Side chains at the interface of a nanobody and a LIM domain

The target is a LIM zinc-binding domain-containing protein from Orbiculariae.

Target sequence: MENQYRKKSVSQYCWDCGETIRDKYLLYALDRYWHTECLKCSVCRVMLADAGTSCYTKSGLILCREDYLRLFGREGECQACHETIPATEMVMKIQGLAYHLRCFICSRCHGALSLGDKYQLWEGRLLCDRECLRLFRKSMGAPPNRRAPKAPRMAASTAKT

Starting nanobody, numbered sequentially along the chain: QVQLVESGGGLVQPGGSLRLSCAASGFTSSIKTMAWFRQAPGKEREGVSWLLTSLGITTYVDSVKDRFTISRHNANNTVYLQMNMLKPEDTAIYYCAANNYDFPLRFPKRYDYWGQGTQVTVSS

Everything said here about structure and binding comes from computed predictions, and none of it is measured.

We begin with F107L in the binder's CDR3, which probably binds more loosely than the starting design, our reference. Phe107 lies against the target's Cys17 and Gly18, and its backbone hydrogen-bonds to that of target Asp16. With leucine, the binder cannot be placed reliably, so we can only infer that a flat ring suits this stretch better than a branched chain. Phenylalanine stays.

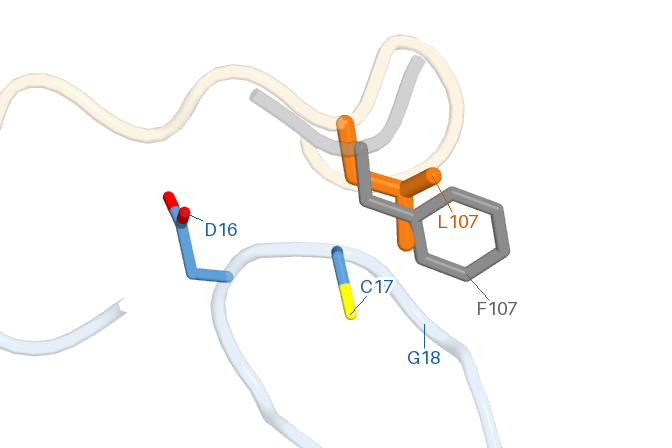
F107L beside target Asp16, Cys17 and Gly18, with the old side chain in gray, the new one in orange and the target's residues in blue. Here and below, any dashes link polar atoms that lie close in one sampled model; a bond that most other predictions lack is treated as absent in the text.

Next is P104H, in the same loop: no real change in predicted binding. Pro104 touches the target's Ser42. Histidine keeps that contact and also reaches target Arg45, with a hydrogen bond, but the binder's Thr59 loses its bond to the Ser42 backbone. The gain and loss may cancel, and we keep the reference.

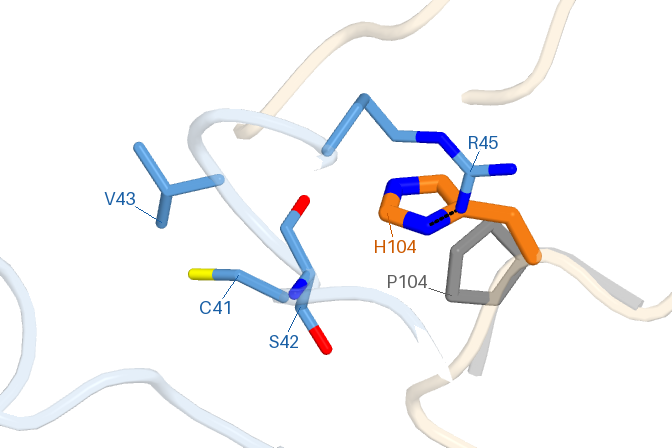
P104H with target Ser42, Val43 and Arg45.

In the CDR3 mutant F103Y, predicted binding is enhanced. Phe103 sits against the target's Trp34 and Ile62. Tyrosine preserves this packing and adds hydrogen bonds to the target backbone at Cys38 and Lys40, while the binder's Asp102 comes to touch target Gly60. The added hydroxyl apparently finds polar partners at the edge of a hydrophobic patch. This design becomes the reference.

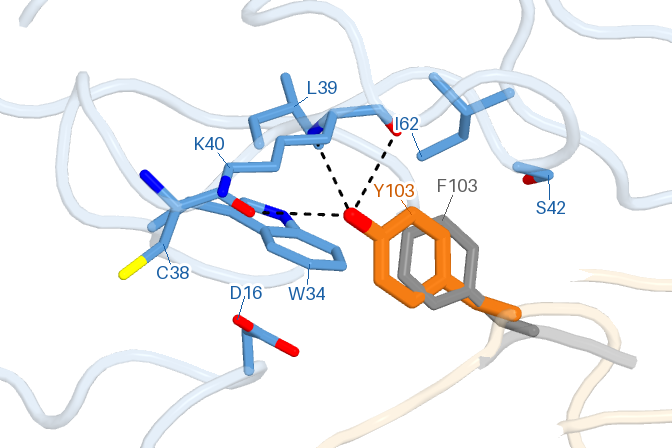
F103Y among target Trp34, Cys38, Lys40 and Ile62.

The following step, Y103W, is probably far looser than that reference. No dependable arrangement of the complex emerges. Tryptophan is bulkier and lacks the hydroxyl, so it may fit poorly beside target Trp34 and Ile62 while giving up tyrosine's backbone bonds. We keep Tyr103.

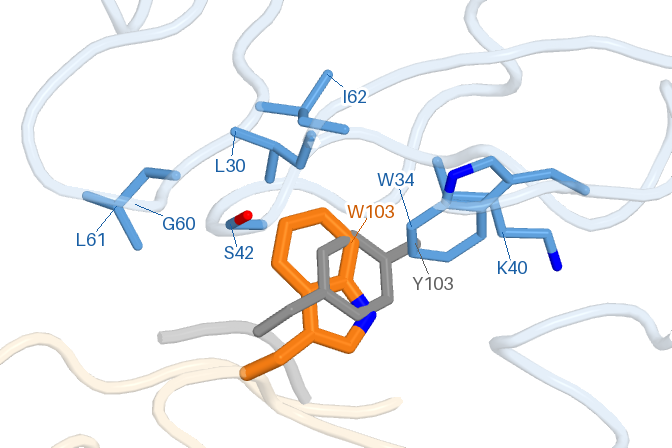
Y103W with target Leu30, Trp34, Lys40 and Ile62.

Now L105Q, also in CDR3: a much worse binder, by prediction. Leu105 rests against the target's Trp15 and Trp34, whereas the glutamine variant has no trustworthy placement. A polar amide is presumably a poor substitute for hydrocarbon against those aromatic rings. Leucine stays.

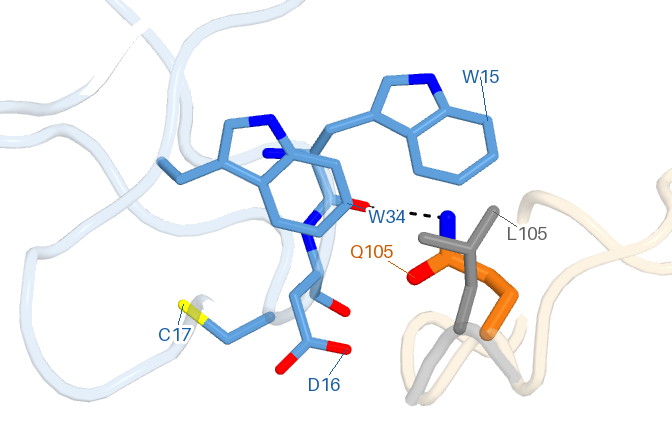
L105Q near target Trp15, Asp16 and Trp34.

With the mutation P104I, computed binding is greatly diminished. Proline contacts target Ser42, and with isoleucine the binder's position becomes uncertain. A side chain that branches close to the backbone might disturb the loop, although the contacts do not establish this. The reference stands.

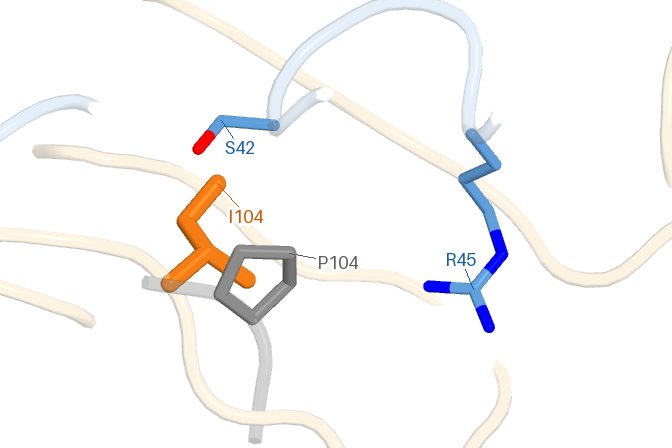
P104I laid onto the earlier design's pose, beside target Ser42 and Arg45.

At the same position, P104Q is probably much looser than the reference. Again we cannot tell what replaces proline's contact with target Ser42. Proline may help shape the loop, but histidine is tolerated in the earlier Phe103 design, so rigidity alone is not a full explanation. We retain proline.

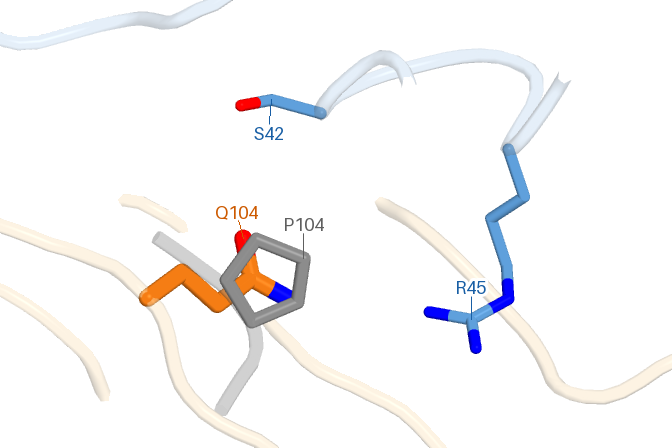
P104Q superimposed on the earlier design's pose, with target Ser42 and Arg45.

Then comes Y103S: a worse predicted binder. Serine hydrogen-bonds to the backbone of target Gly60, but gives up the packing on Trp34 and Ile62 and the bonds to Cys38 and Lys40. The binder's Asp102 also loses touch with Gly60. A hydroxyl seems insufficient without the ring that positions it and covers the hydrophobic surface, and the mutation is dropped.

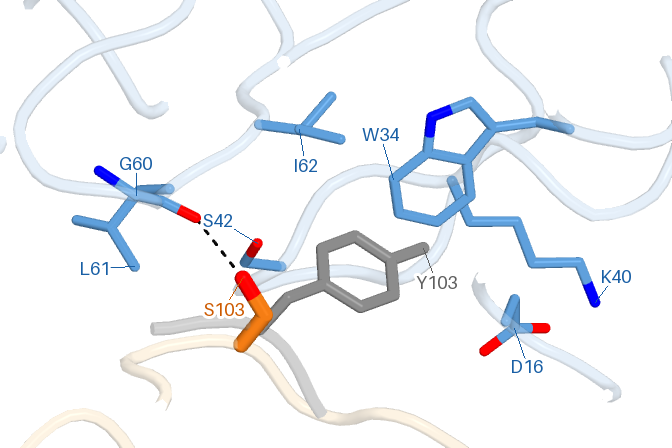
Y103S among target Trp34, Lys40, Gly60 and Ile62.

For mutant Y103D, expected binding is sharply diminished, and there is no reliable structure to inspect. Aspartate would put a short, charged group where tyrosine meets target Trp34 and Ile62. Stripping water from a carboxylate is costly, which is a plausible cause. Tyrosine remains.

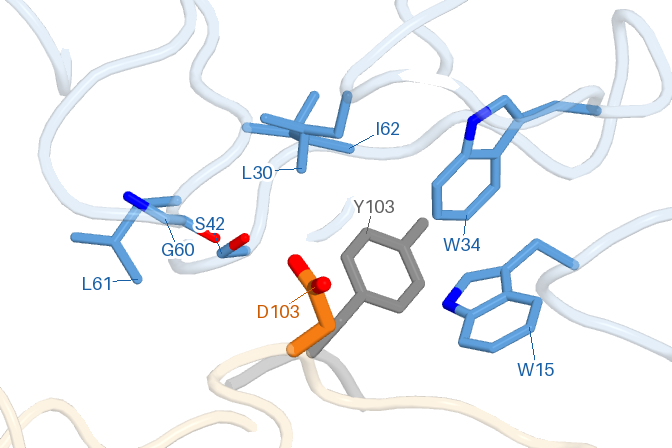
Y103D with target Leu30, Trp34, Gly60 and Ile62.

Our next step, L105K, probably binds far more loosely than the reference. The binder finds no convincing position. Lysine has a hydrocarbon stem but ends in a charge, and together with the glutamine result, this suggests that target Trp15 and Trp34 prefer a wholly nonpolar neighbor. We keep leucine.

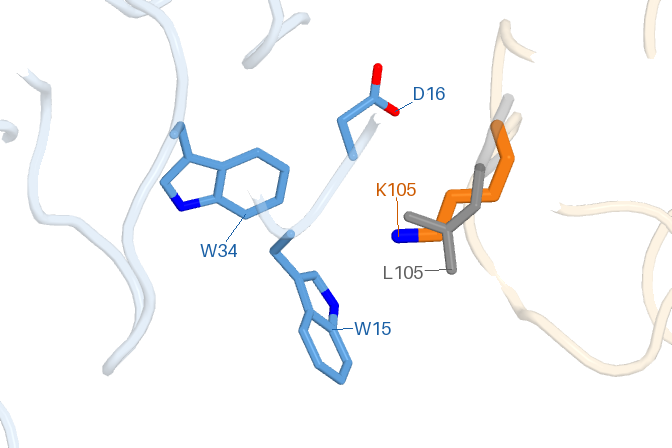
L105K beside target Trp15, Asp16 and Trp34.

We move to CDR2 for T59Q: a better binder, as modelled. Thr59 hydrogen-bonds to the backbone of target Ser42 and leans on Arg45. Glutamine does both and also bonds to the backbone of target Val43, plausibly because its amide reaches farther. Elsewhere in the binder, Asp102 gains contact with target Leu61, Pro104 leaves Ser42, and Arg106 no longer sits near the like charge of target Arg45, so the benefit may be spread out. Gln59 joins Tyr103 in the reference.

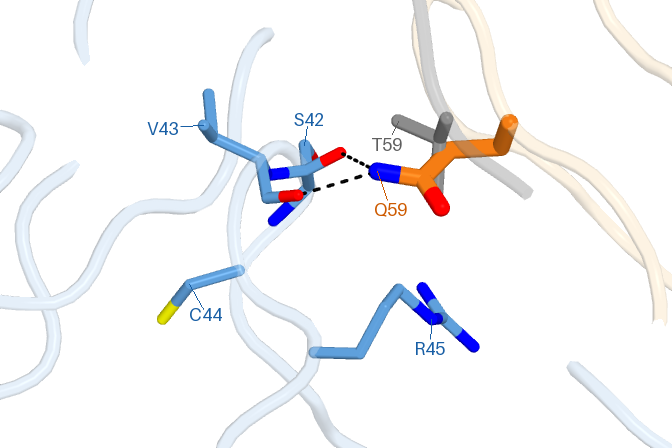
T59Q along target Ser42, Val43, Cys44 and Arg45.

When Y103D is made in this new reference, predicted binding is again greatly diminished. The complex is too uncertain to read contacts from. Gln59 evidently cannot make up for placing a charge where the ring meets target Trp34 and Ile62, and the reference is unchanged.

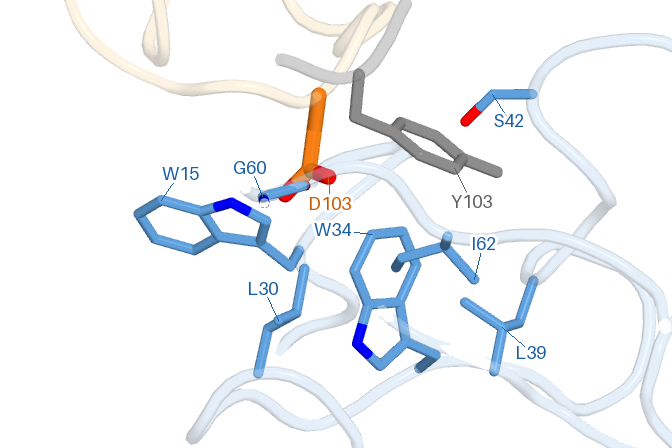
Y103D laid onto the earlier design's pose, among target Trp34, Leu39 and Ile62.

Y103L is probably indistinguishable from the reference in binding. Leucine loses tyrosine's contact with target Trp34 and its backbone hydrogen bonds, but keeps Ile62 and picks up Leu30 and Leu61. The binder's Leu55 also reaches target Leu71. Extra hydrophobic packing appears to compensate for the lost bonds, so there may be more than one way to fill this site. Without a clear gain, Tyr103 stays.

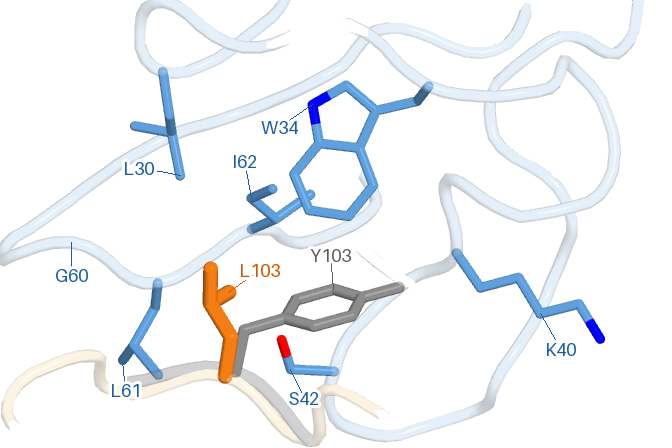
Y103L with target Leu30, Trp34, Leu61 and Ile62.

We return to F107L, now alongside Tyr103 and Gln59: a far worse binder in the prediction. Leucine touches target Asp16 and Cys17, but loses phenylalanine's contact with Gly18 and its backbone bond to Asp16. Its neighbors suffer too, as binder Arg106 loses its backbone bonds to Asp16 and Leu105 no longer touches that residue. The ring probably helps hold this whole segment in register, and we keep it.

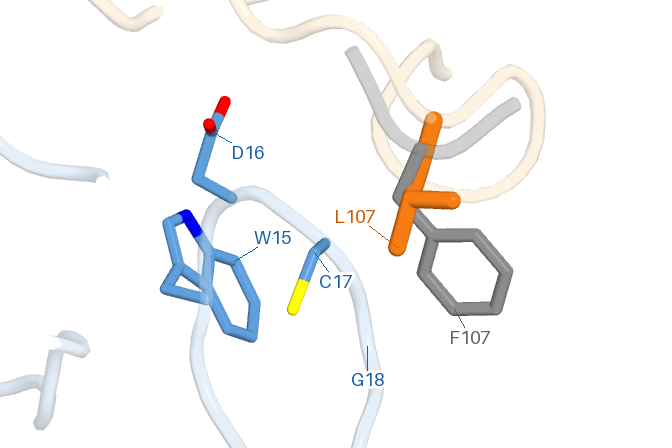
F107L beside target Trp15, Asp16, Cys17 and Gly18.

In the CDR2 mutant L55N, computed binding is strongly diminished. Leu55 nestles against the target's Leu61, on a strand, and Phe72, on a helix. Asparagine only grazes Leu61. Although similar in size, it is polar, which likely makes it a poor cover for this oily surface. Leucine stays.

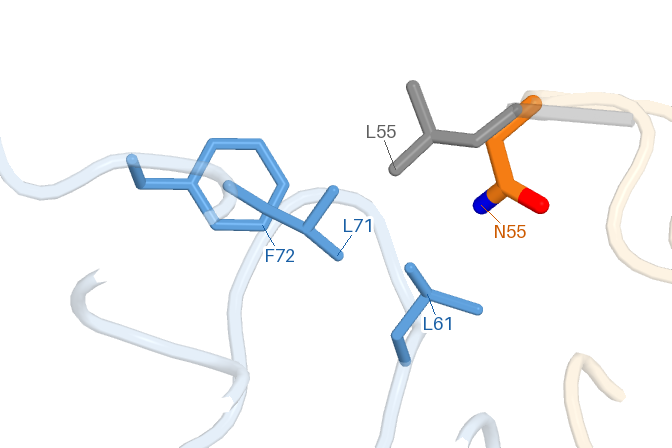
L55N near target Leu61, Leu71 and Phe72.

Back in CDR3, R106F is probably far looser than the reference. Arg106 engages target Asp16 through packing, backbone hydrogen bonds and a salt bridge. The phenylalanine variant has no well-defined placement, perhaps because a nonpolar ring offers the carboxylate neither an opposite charge nor a hydrogen bond. Arginine is retained.

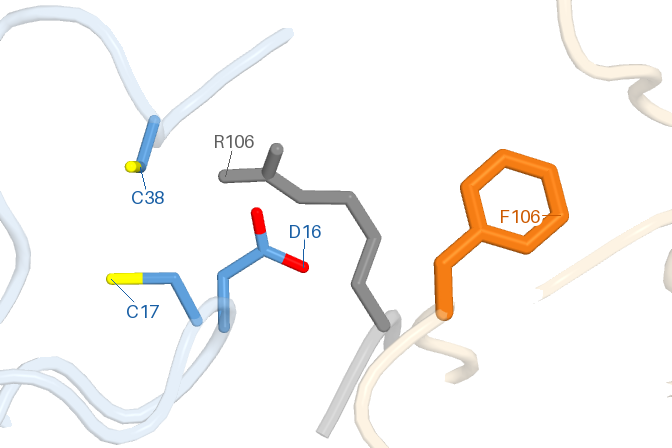
R106F overlaid on the earlier design's pose, with target Asp16, Cys17 and Cys38.

In the same loop we have D102N: a better predicted binder. Asp102 touches target Leu61, and asparagine touches both Gly60 and Leu61. The mutation removes a negative charge with little change in shape, so a neutral amide may settle more easily against these uncharged residues. Asn102 is carried into the reference.

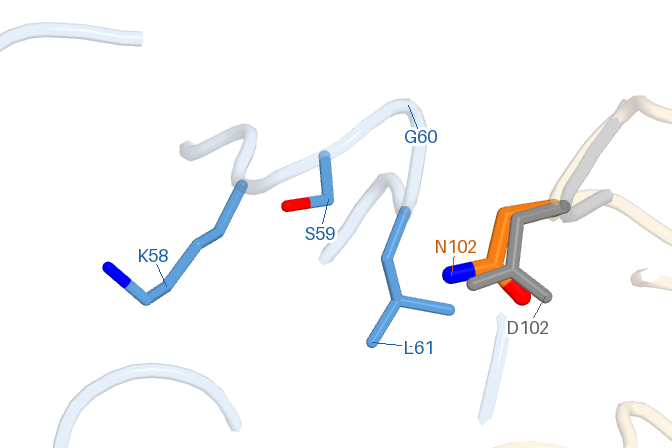
D102N along target Lys58, Ser59, Gly60 and Leu61.

With mutant R106T, expected binding is diminished. Threonine still lies against target Asp16 and hydrogen-bonds to both its backbone and its side chain, but the salt bridge is gone. Neutral hydrogen bonds seem to replace arginine's charge only in part, and the reference holds.

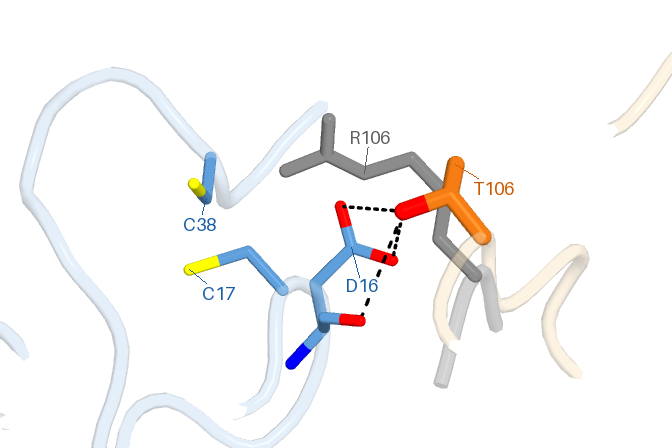
R106T beside target Asp16, Cys17 and Cys38.

The best design overall is therefore T59Q+D102N+F103Y. It is predicted to bind far better than the start, with moderate confidence in the modelled interface.

Final sequence: QVQLVESGGGLVQPGGSLRLSCAASGFTSSIKTMAWFRQAPGKEREGVSWLLTSLGITQYVDSVKDRFTISRHNANNTVYLQMNMLKPEDTAIYYCAANNYNYPLRFPKRYDYWGQGTQVTVSS

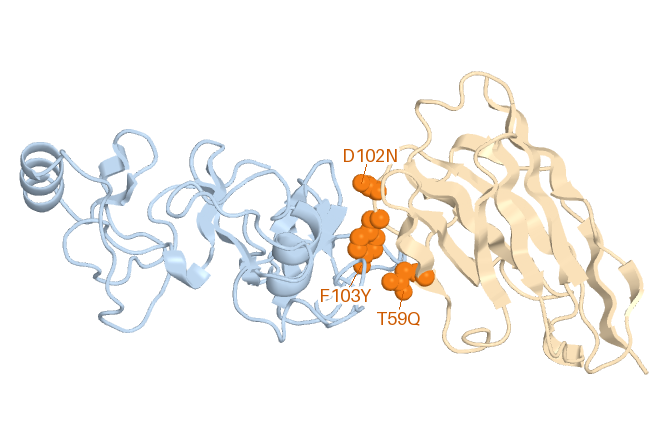
The whole final complex, with the target in pale blue, the binder in pale orange and the side chains changed by T59Q+D102N+F103Y as orange spheres.

So what does this target want? The predictions favor a CDR3 that combines hydrophobic packing with hydrogen bonds to the target's backbone. At binder position 103, tyrosine supplies both, and leucine does about as well through different packing. Leu105 provides a nonpolar partner for target Trp15 and Trp34, Arg106 a positive charge for target Asp16, and Phe107 a flat ring over target Cys17 and Gly18. At 102, a neutral amide is preferred to an acid.

In CDR2, they favor a hydrophobic Leu55 by target Phe72 and a long, polar Gln59 reaching the target backbone at Ser42 and Val43. The binder's Ile57, Tyr101 and Arg110 also make contact, but no step tests them.

The predictions argue against polar replacements at 55 and 105, tryptophan, serine or aspartate at 103, and isoleucine or glutamine for Pro104. They also disfavor giving up the charge at 106 or the ring at 107.